Biochemist: The target is a HEPN domain-containing protein from Chloroflexota, possibly just one domain of it: MSFDWSDYLKLAEALTRDPVSPGPEEASLRTAISRAYYAAYRSASNLAASRGEIVPSGLASDHGLVIAHFRNATDPARRKIGAGLSRLRGNRNKADYDDVFTGRPADTARSSVALARNILNALGSL

The starting binder is a nanobody, numbered sequentially along its chain: QVQLQESGGGLVQPGGSLRLSCTASESISSILYMGWYRQISGKERELVARINTRGGGTDYSDSVKGRFTITRDNTKNTVYLQMNSLKRGDTAVYYCNALVVSEDSDENIWGQGTQVTVSS

The predicted pose of the binder on its target:
């Protein structure tokens, strides 16, 4: 039984709703932002691969290739998914790498979770 | 940076065939899609056919399915468009296109365009 990447979204939802407190509240929210991206990204990559649309290399460069694939698709639904993945990746980059989080982490976490949920729903309708 | 060298095209009678080719100046490994768009006079540029150079999948517009075939030569960074059963409605300028993907962006690169005219 392979890992269900949507479980990362369930975790992200829980951490956004009830971050660990007192102490690592921002770390909880940054974790939610990061896992929301990976839930959407891995689900999108697996769907595209299962349909023969891409052949993932297994390397870090796959992120750009998967996102470019969706962003440049012939159908509007896939293009919307690609745009969403690009926005989620930007939020993940801030959450994972910026010493100072620009903006409010809780707001970004809520928007990332909502966007990831929309992407997973859109993938299910393809 | 990436440049596309197009060849083929010309004047053909309805029912005839043509073959277009397009060669990328750089390794195909940086290119996700290669193919052709066309611009019919008075209309917007539209996808004709493209091939995913990383997965082997192809996309065709409905108007060319069954008549046009896109293929690639992995050893020469080249794609070919075989156009069979040509119709007057296929008259257009055909542009080679490559989608070049870098770490944080993607970019469409266009050839200069090749006229295809289907006329009796």
């Amino acid at each position: 039984m392979s890992f269900d990447w949507s479980d990362y979204l369930k975790l992200a939802e829980a951490l956004t709703r009830d971050p660990v407190s007192p102490g690592p509240e921002e770390a909880s929210l940054r974790t939610a932002i990061s896992r929301a991206y990976y839930a959407a990204y891995r689900s999108a990559s697996n769907l595209a691969a299962s349909r023969g649309e891409i052949v993932p290399s297994g390397l870090a460069s796959d992120h750009g290739l998967v996102i470019a694939h969706f962003r440049n698709a012939t159908d509007p639904a896939r293009r919307k998914i690609g745009a969403g993945l690009s926005r989620l990746r930007g939020n993940r980059n801030k959450a994972d790498y910026d010493d100072v989080f620009t903006g409010r982490p809780a707001d970004t976490a809520r928007s990332s979770v909502a966007l990831a949920r929309n992407i997973l729903n859109a993938l299910g309708s393809l | 940076q990436v440049q596309l060298q197009e060849s083929g095209g010309g004047l053909v009678q309805p029912g005839g065939s043509l073959r277009l080719s397009c060669t990328a100046s750089e390794s195909i490994s940086s290119i996700l899609y290669m193919g052709w768009y066309r611009q019919i006079s008075g209309k917007e540029r539209e996808l004709v056919a493209r091939i995913n150079t990383r997965g082997g999948g192809t996309d065709y517009s409905d108007s060319v399915k069954g008549r046009f075939t896109i293929t690639r030569d992995n050893t020469k960074n080249t794609v070919y468009l075989q156009m069979n059963s040509l119709k007057r409605g296929d008259t257009a300028v055909y542009y080679c296109n490559a989608l070049v993907v870098s770490e944080d962006s993607d970019e469409n690169i266009w050839g200069q365009g090749t006229q295809v005219t289907v006329s009796s």

Where does it sit?

Structural biologist: On the target's helical stretch around Leu65, Ala68 and Asn72, and the neighboring loops. All structures and outcomes here are model predictions, and experiments might disagree.

Biochemist: Does D106P render the binder less effective at binding the target?

Structural biologist: Yes, far less effective, the model predicts. Asp106 in CDR3 rests against target Ala68, forms a salt bridge with Arg71 and hydrogen-bonds to Asn72. Proline can make neither polar interaction, and no reliable pose emerges. The starting design remains the reference.

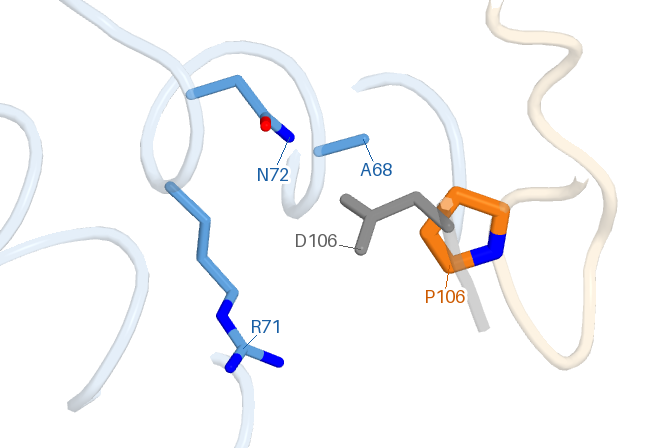
D106P beside target Ala68, Arg71 and Asn72, with the old side chain gray, the new one orange and the target blue. These views use one predicted model apiece and draw its polar contacts as dashes; a bond that most other predictions lack is treated as absent in the text.

Biochemist: What happens to binding when the binder carries R54Q?

Structural biologist: Predicted binding improves. Arg54 in CDR2 only grazes target Val55 and Leu65. Glutamine lies against target Ile54 and Leu65 and hydrogen-bonds to the Val55 backbone, so a shorter, neutral amide seems to fit better. Although binder Tyr33 loses its hydrogen bond to target His69, this becomes the reference.

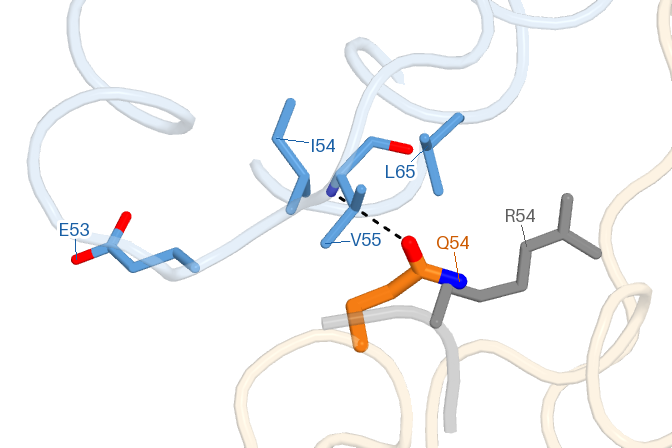
R54Q with target Ile54, Val55 and Leu65.

Biochemist: Do Q54F and G56D together reduce affinity?

Structural biologist: Yes, predicted affinity falls sharply, and the placement becomes uncertain. Phenylalanine lacks glutamine's hydrogen-bonding amide, while aspartate adds charge at a CDR2 glycine that had no stable contact. Either could be responsible, and neither is kept.

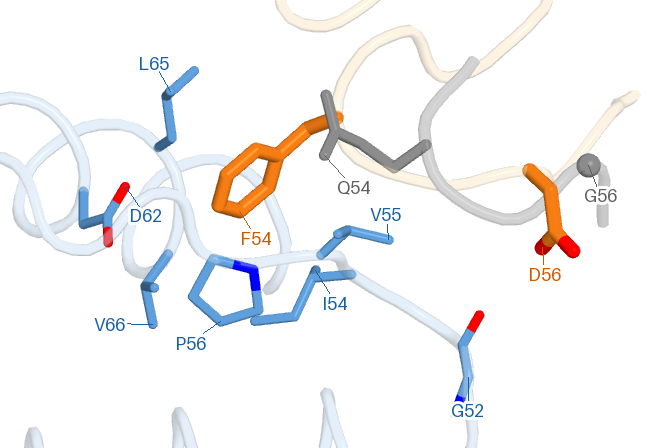
Q54F and G56D near target Ile54, Val55, Asp62 and Leu65.

Biochemist: Does G57R make the binder less effective?

Structural biologist: Yes, it is predicted to bind less well. Gly57 in CDR2 has no lasting contact. Arginine gains a salt bridge to target Glu53 but approaches the like-charged Arg78, and binder Gln54 loses its hydrogen bond. Those costs may outweigh the gain in this design, so the reference stands.

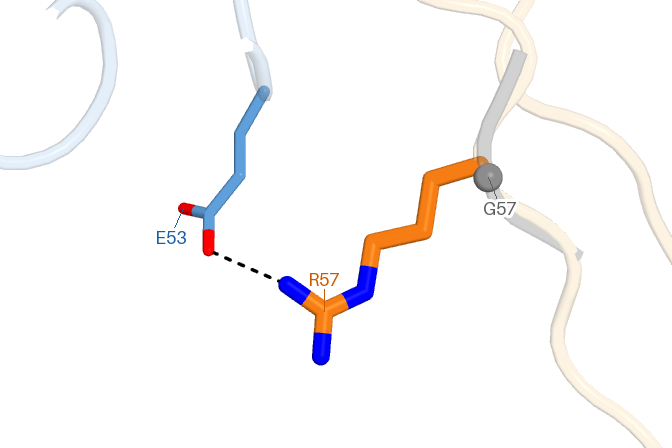
G57R with target Glu53.

Biochemist: What happens with R50P?

Structural biologist: Modelled binding deteriorates badly, with no dependable pose. Arg50 in CDR2 hydrogen-bonds to the backbone of target Asn72. Proline cannot donate that bond and may also distort the binder's strand.

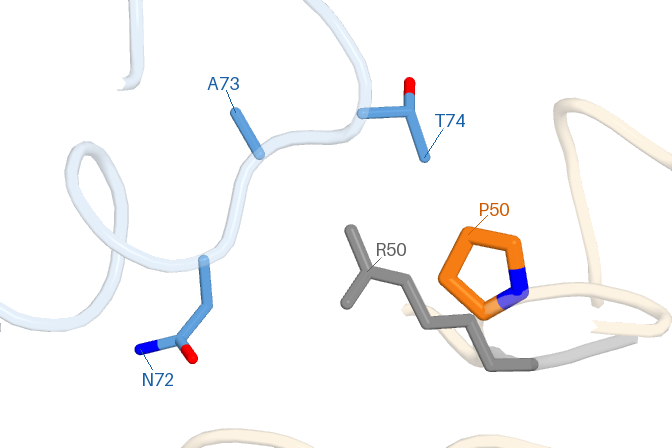
R50P, laid onto the earlier design's pose, near target Asn72, Ala73 and Thr74.

Biochemist: Does S102P reduce affinity?

Structural biologist: Yes, computed affinity drops steeply. Ser102 in CDR3 merely brushes target Gly64, and proline makes no steady contact. So small a loss doesn't explain the result; proline may force an unsuitable loop shape.

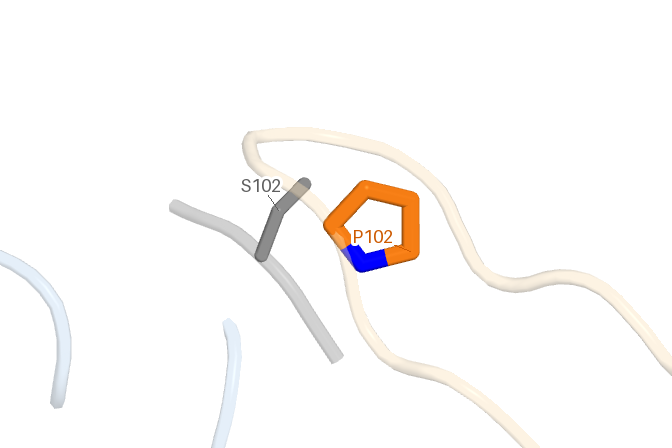
S102P, with no target residue close enough to draw.

Biochemist: Do R50G and D106E render the binder less effective?

Structural biologist: Yes, far less in the prediction, which finds no convincing placement. Glycine removes the side chain that reaches target Asn72. Glutamate keeps the charge that pairs with target Arg71 but extends it farther. With both changed, we can't tell whether glutamate alone is tolerated.

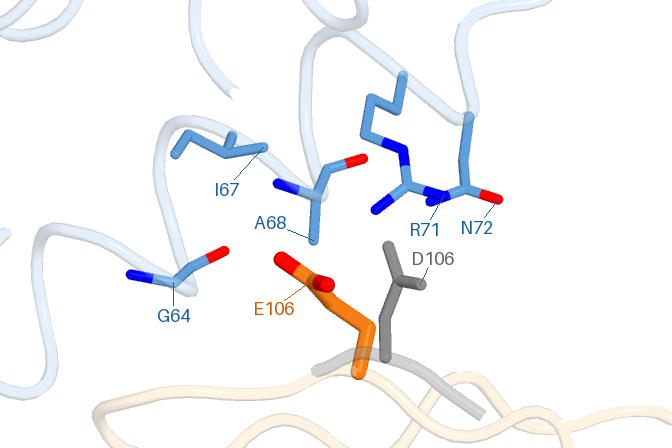
D106E, laid onto the earlier design's pose, near target Ala68, Arg71 and Asn72.

Biochemist: What does Y33R do to binding?

Structural biologist: Predicted binding becomes much weaker, and the pose is unresolved. Tyr33 in CDR1 now only skims target His69 and Asn72, so lost contacts explain little. Perhaps the ring supports the binder's surface, or a positive charge is unwelcome there.

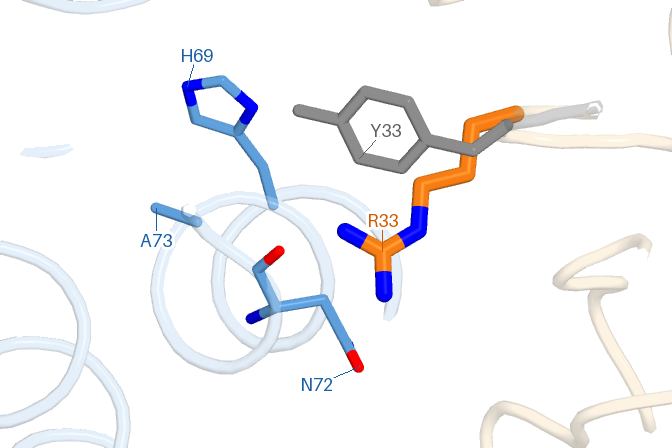
Y33R, laid onto the earlier design's pose, near target His69, Asn72 and Ala73.

Biochemist: Does G55V reduce affinity?

Structural biologist: No, predicted affinity increases. Gly55 in CDR2 hardly reaches target Gly52 and Glu53, whereas valine packs against Glu53 and Ile54, plausibly filling space along that loop. Binder Gln54 also trades contact with target Leu65 for target Val55. The reference now carries R54Q and G55V.

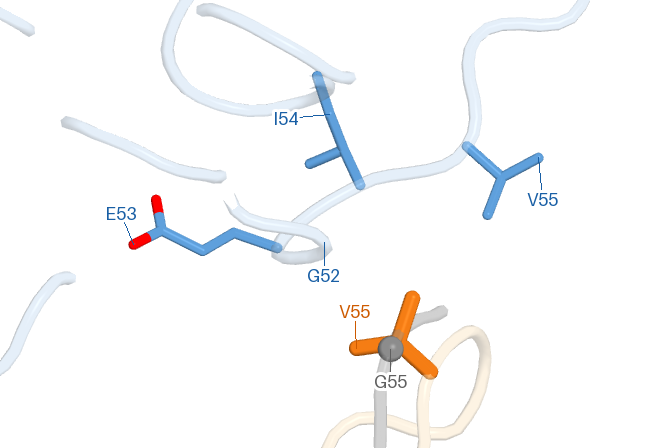
G55V with target Gly52, Glu53, Ile54 and Val55.

Biochemist: On this new background, does G57R make the binder less effective?

Structural biologist: No, it is predicted to be about equally effective. Arginine now hydrogen-bonds to the backbone of target Arg51 and Gly52, while binder Gln54 shifts from target Ile54 to Leu65 and retains its hydrogen bond. The mutation's effect seems to depend on its neighbors. Without a clear gain, it isn't kept.

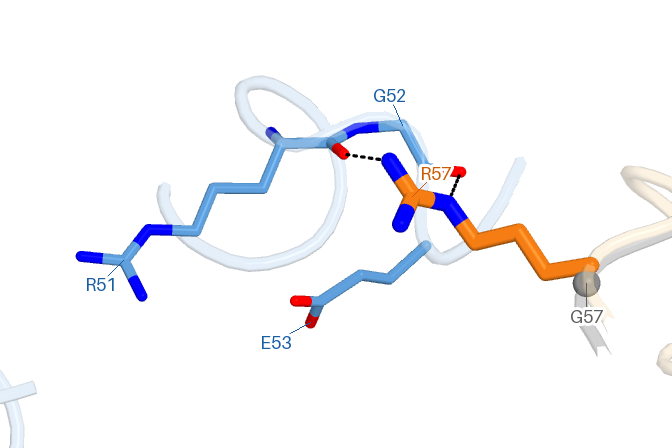
G57R with target Arg51, Gly52 and Glu53.

Biochemist: What happens when the binder carries Q54L?

Structural biologist: Binding is expected to deteriorate greatly. Leucine gives up glutamine's packing against target Ile54 and Val55 and its backbone hydrogen bond, leaving a faint touch on Leu65. Despite the hydrophobic neighbors, this position seems to need a polar group of suitable reach.

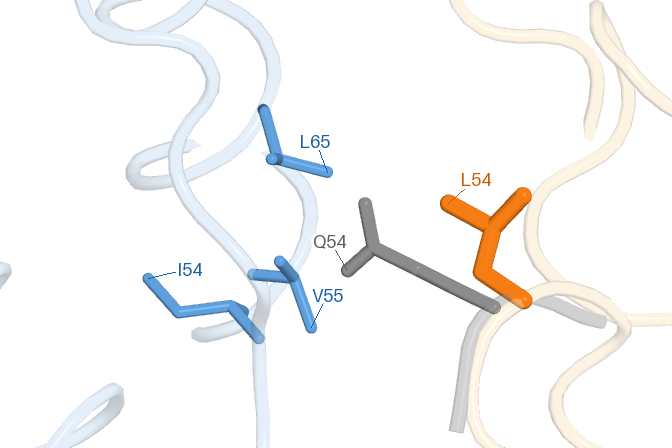
Q54L with target Ile54, Val55 and Leu65.

Biochemist: Does R50Y reduce affinity?

Structural biologist: Yes, modelled affinity falls greatly, and no trustworthy pose appears. Tyrosine can donate a hydrogen bond, but its rigid ring probably cannot reproduce arginine's approach to the target Asn72 backbone.

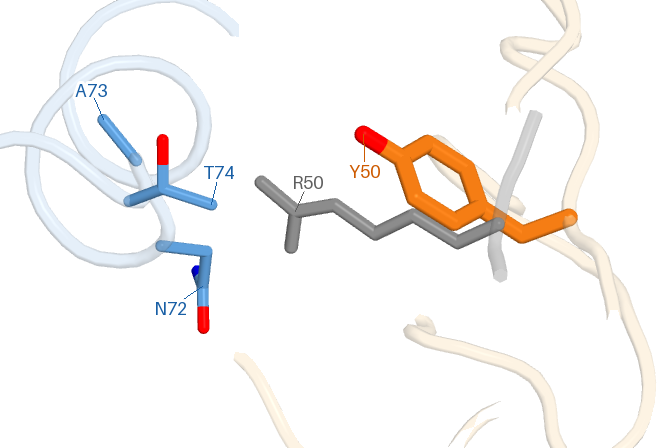
R50Y near target Asn72, Ala73 and Thr74.

Biochemist: Does N52H render the binder less effective?

Structural biologist: No, about equally effective in the model. Histidine preserves this CDR2 position's hydrogen bond to the target Glu53 backbone, which may explain the tolerance. Binder Leu32 loses contact with target His69, and Gln54 swaps target Ile54 for Leu65. The reference keeps asparagine.

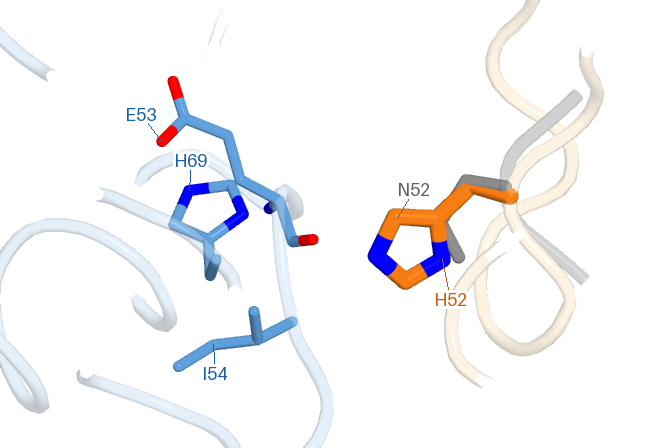
N52H with target Glu53, Ile54 and His69.

Biochemist: How does binding respond to L99Y?

Structural biologist: It is predicted to worsen severely, with no clear docking position. Leu99 in CDR3 sits against target Asn72, which binder Arg50 and Asp106 also engage. Tyrosine may be too bulky for that shared space.

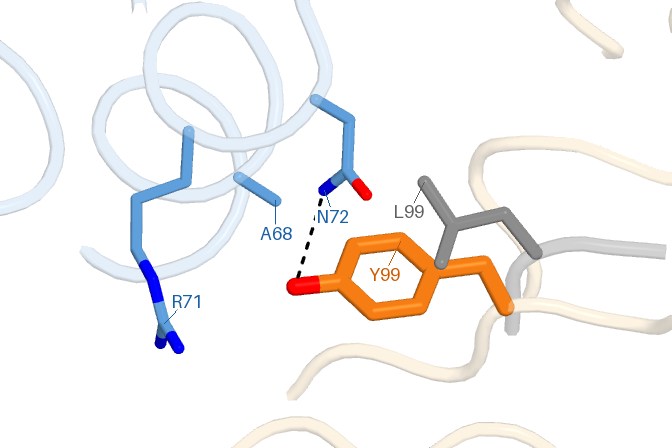
L99Y near target Ala68, Arg71 and Asn72.

Biochemist: Do L32W and V55N reduce affinity?

Structural biologist: Yes, computed affinity plunges, and the model cannot settle on a pose. Leu32 in CDR1 lies against target Ala68 and His69, where tryptophan may crowd the helix. Asparagine makes binder position 55 polar where valine packed against target Glu53 and Ile54. Their effects can't be separated.

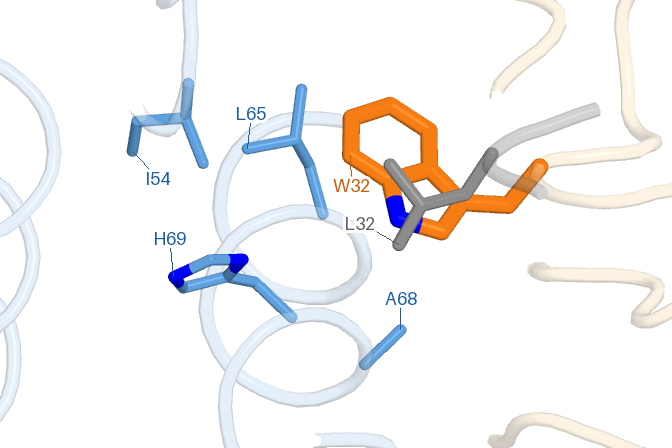
L32W near target Ile54, Leu65, Ala68 and His69.

Biochemist: Does L32V make the binder less effective?

Structural biologist: Yes, far less, according to the prediction. Valine contacts target Leu65 instead of Ala68 and His69, and binder Gln54 loses its packing on target Ile54 and Val55. A shorter side chain, branched close to the backbone, may seat both loops less well.

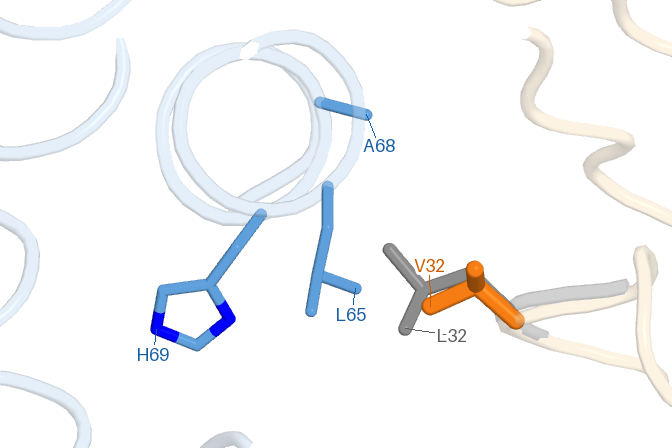
L32V with target Leu65, Ala68 and His69.

Biochemist: What happens with S30G and V55I together?

Structural biologist: Predicted binding improves, making this the reference. Neither serine nor glycine at CDR1 position 30 holds a target contact. Isoleucine at binder position 55 still packs against target Glu53, though not Ile54. Binder Leu32 moves from target Ala68 and His69 to Leu65, and Gln54 loses contact with target Ile54. These contacts don't explain the gain, and neither mutation can take sole credit.

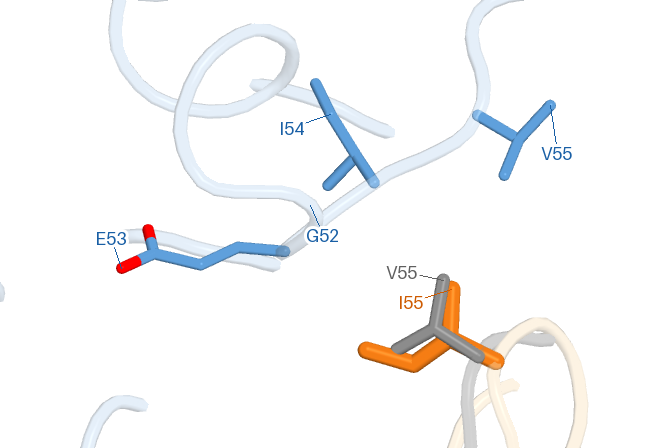
V55I with target Gly52, Glu53, Ile54 and Val55.

Biochemist: Do Y33T and E103Y reduce affinity?

Structural biologist: Yes, expected affinity drops heavily, without a credible pose. Tyr33 has no stable target contact by now, while Glu103 in CDR3 rests on target Ala60 and makes a backbone hydrogen bond with Arg89. Removing one ring or adding the other could be the cause, so both mutations are discarded.

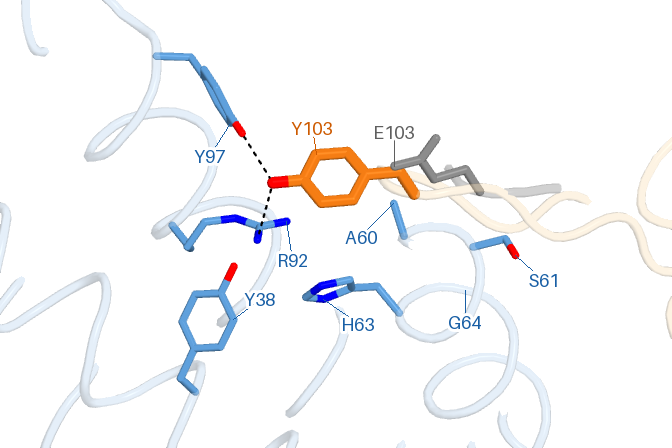
E103Y near target Ala60, His63, Gly64 and Arg92.

Biochemist: Which design comes out best overall?

Structural biologist: The one carrying S30G, R54Q and G55I, the last reached through valine. It is predicted to bind far better than the start, with moderate confidence in its interface: QVQLQESGGGLVQPGGSLRLSCTASESISGILYMGWYRQISGKERELVARINTQIGGTDYSDSVKGRFTITRDNTKNTVYLQMNSLKRGDTAVYYCNALVVSEDSDENIWGQGTQVTVSS

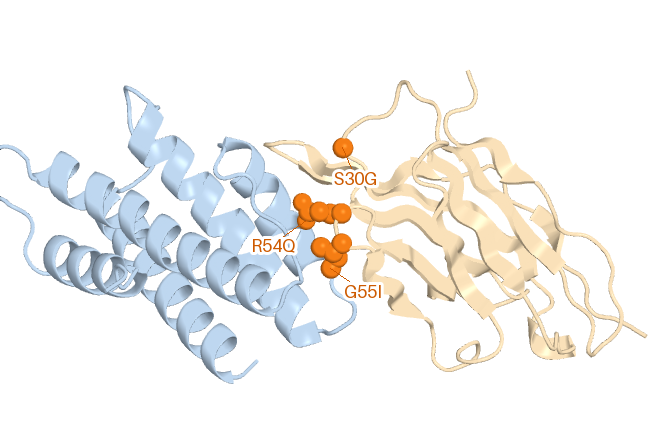
The final complex, with the target pale blue, the binder pale orange and side chains that differ from the start as orange spheres.

Biochemist: What does this target want from a binder?

Structural biologist: Along the helix, the predictions favor Asp106 pairing with target Arg71 and Asn72, Arg50 reaching the Asn72 backbone, and leucine-sized hydrophobic side chains at binder positions 32 and 99. Binder Val101, Asp59 and Glu103 add contacts, though none was varied alone.

At the target's Glu53 to Val55 loop, they favor glutamine at binder position 54 for its backbone hydrogen bond, a branched hydrophobic residue at 55, and a hydrogen-bonding residue such as asparagine or histidine at 52.

They disfavor proline at binder positions 50, 102 and 106, tyrosine at 50 or 99, valine at 32 and leucine at 54. They also favor leaving Tyr33 in place, even though it shows no steady contact with the target in the final design.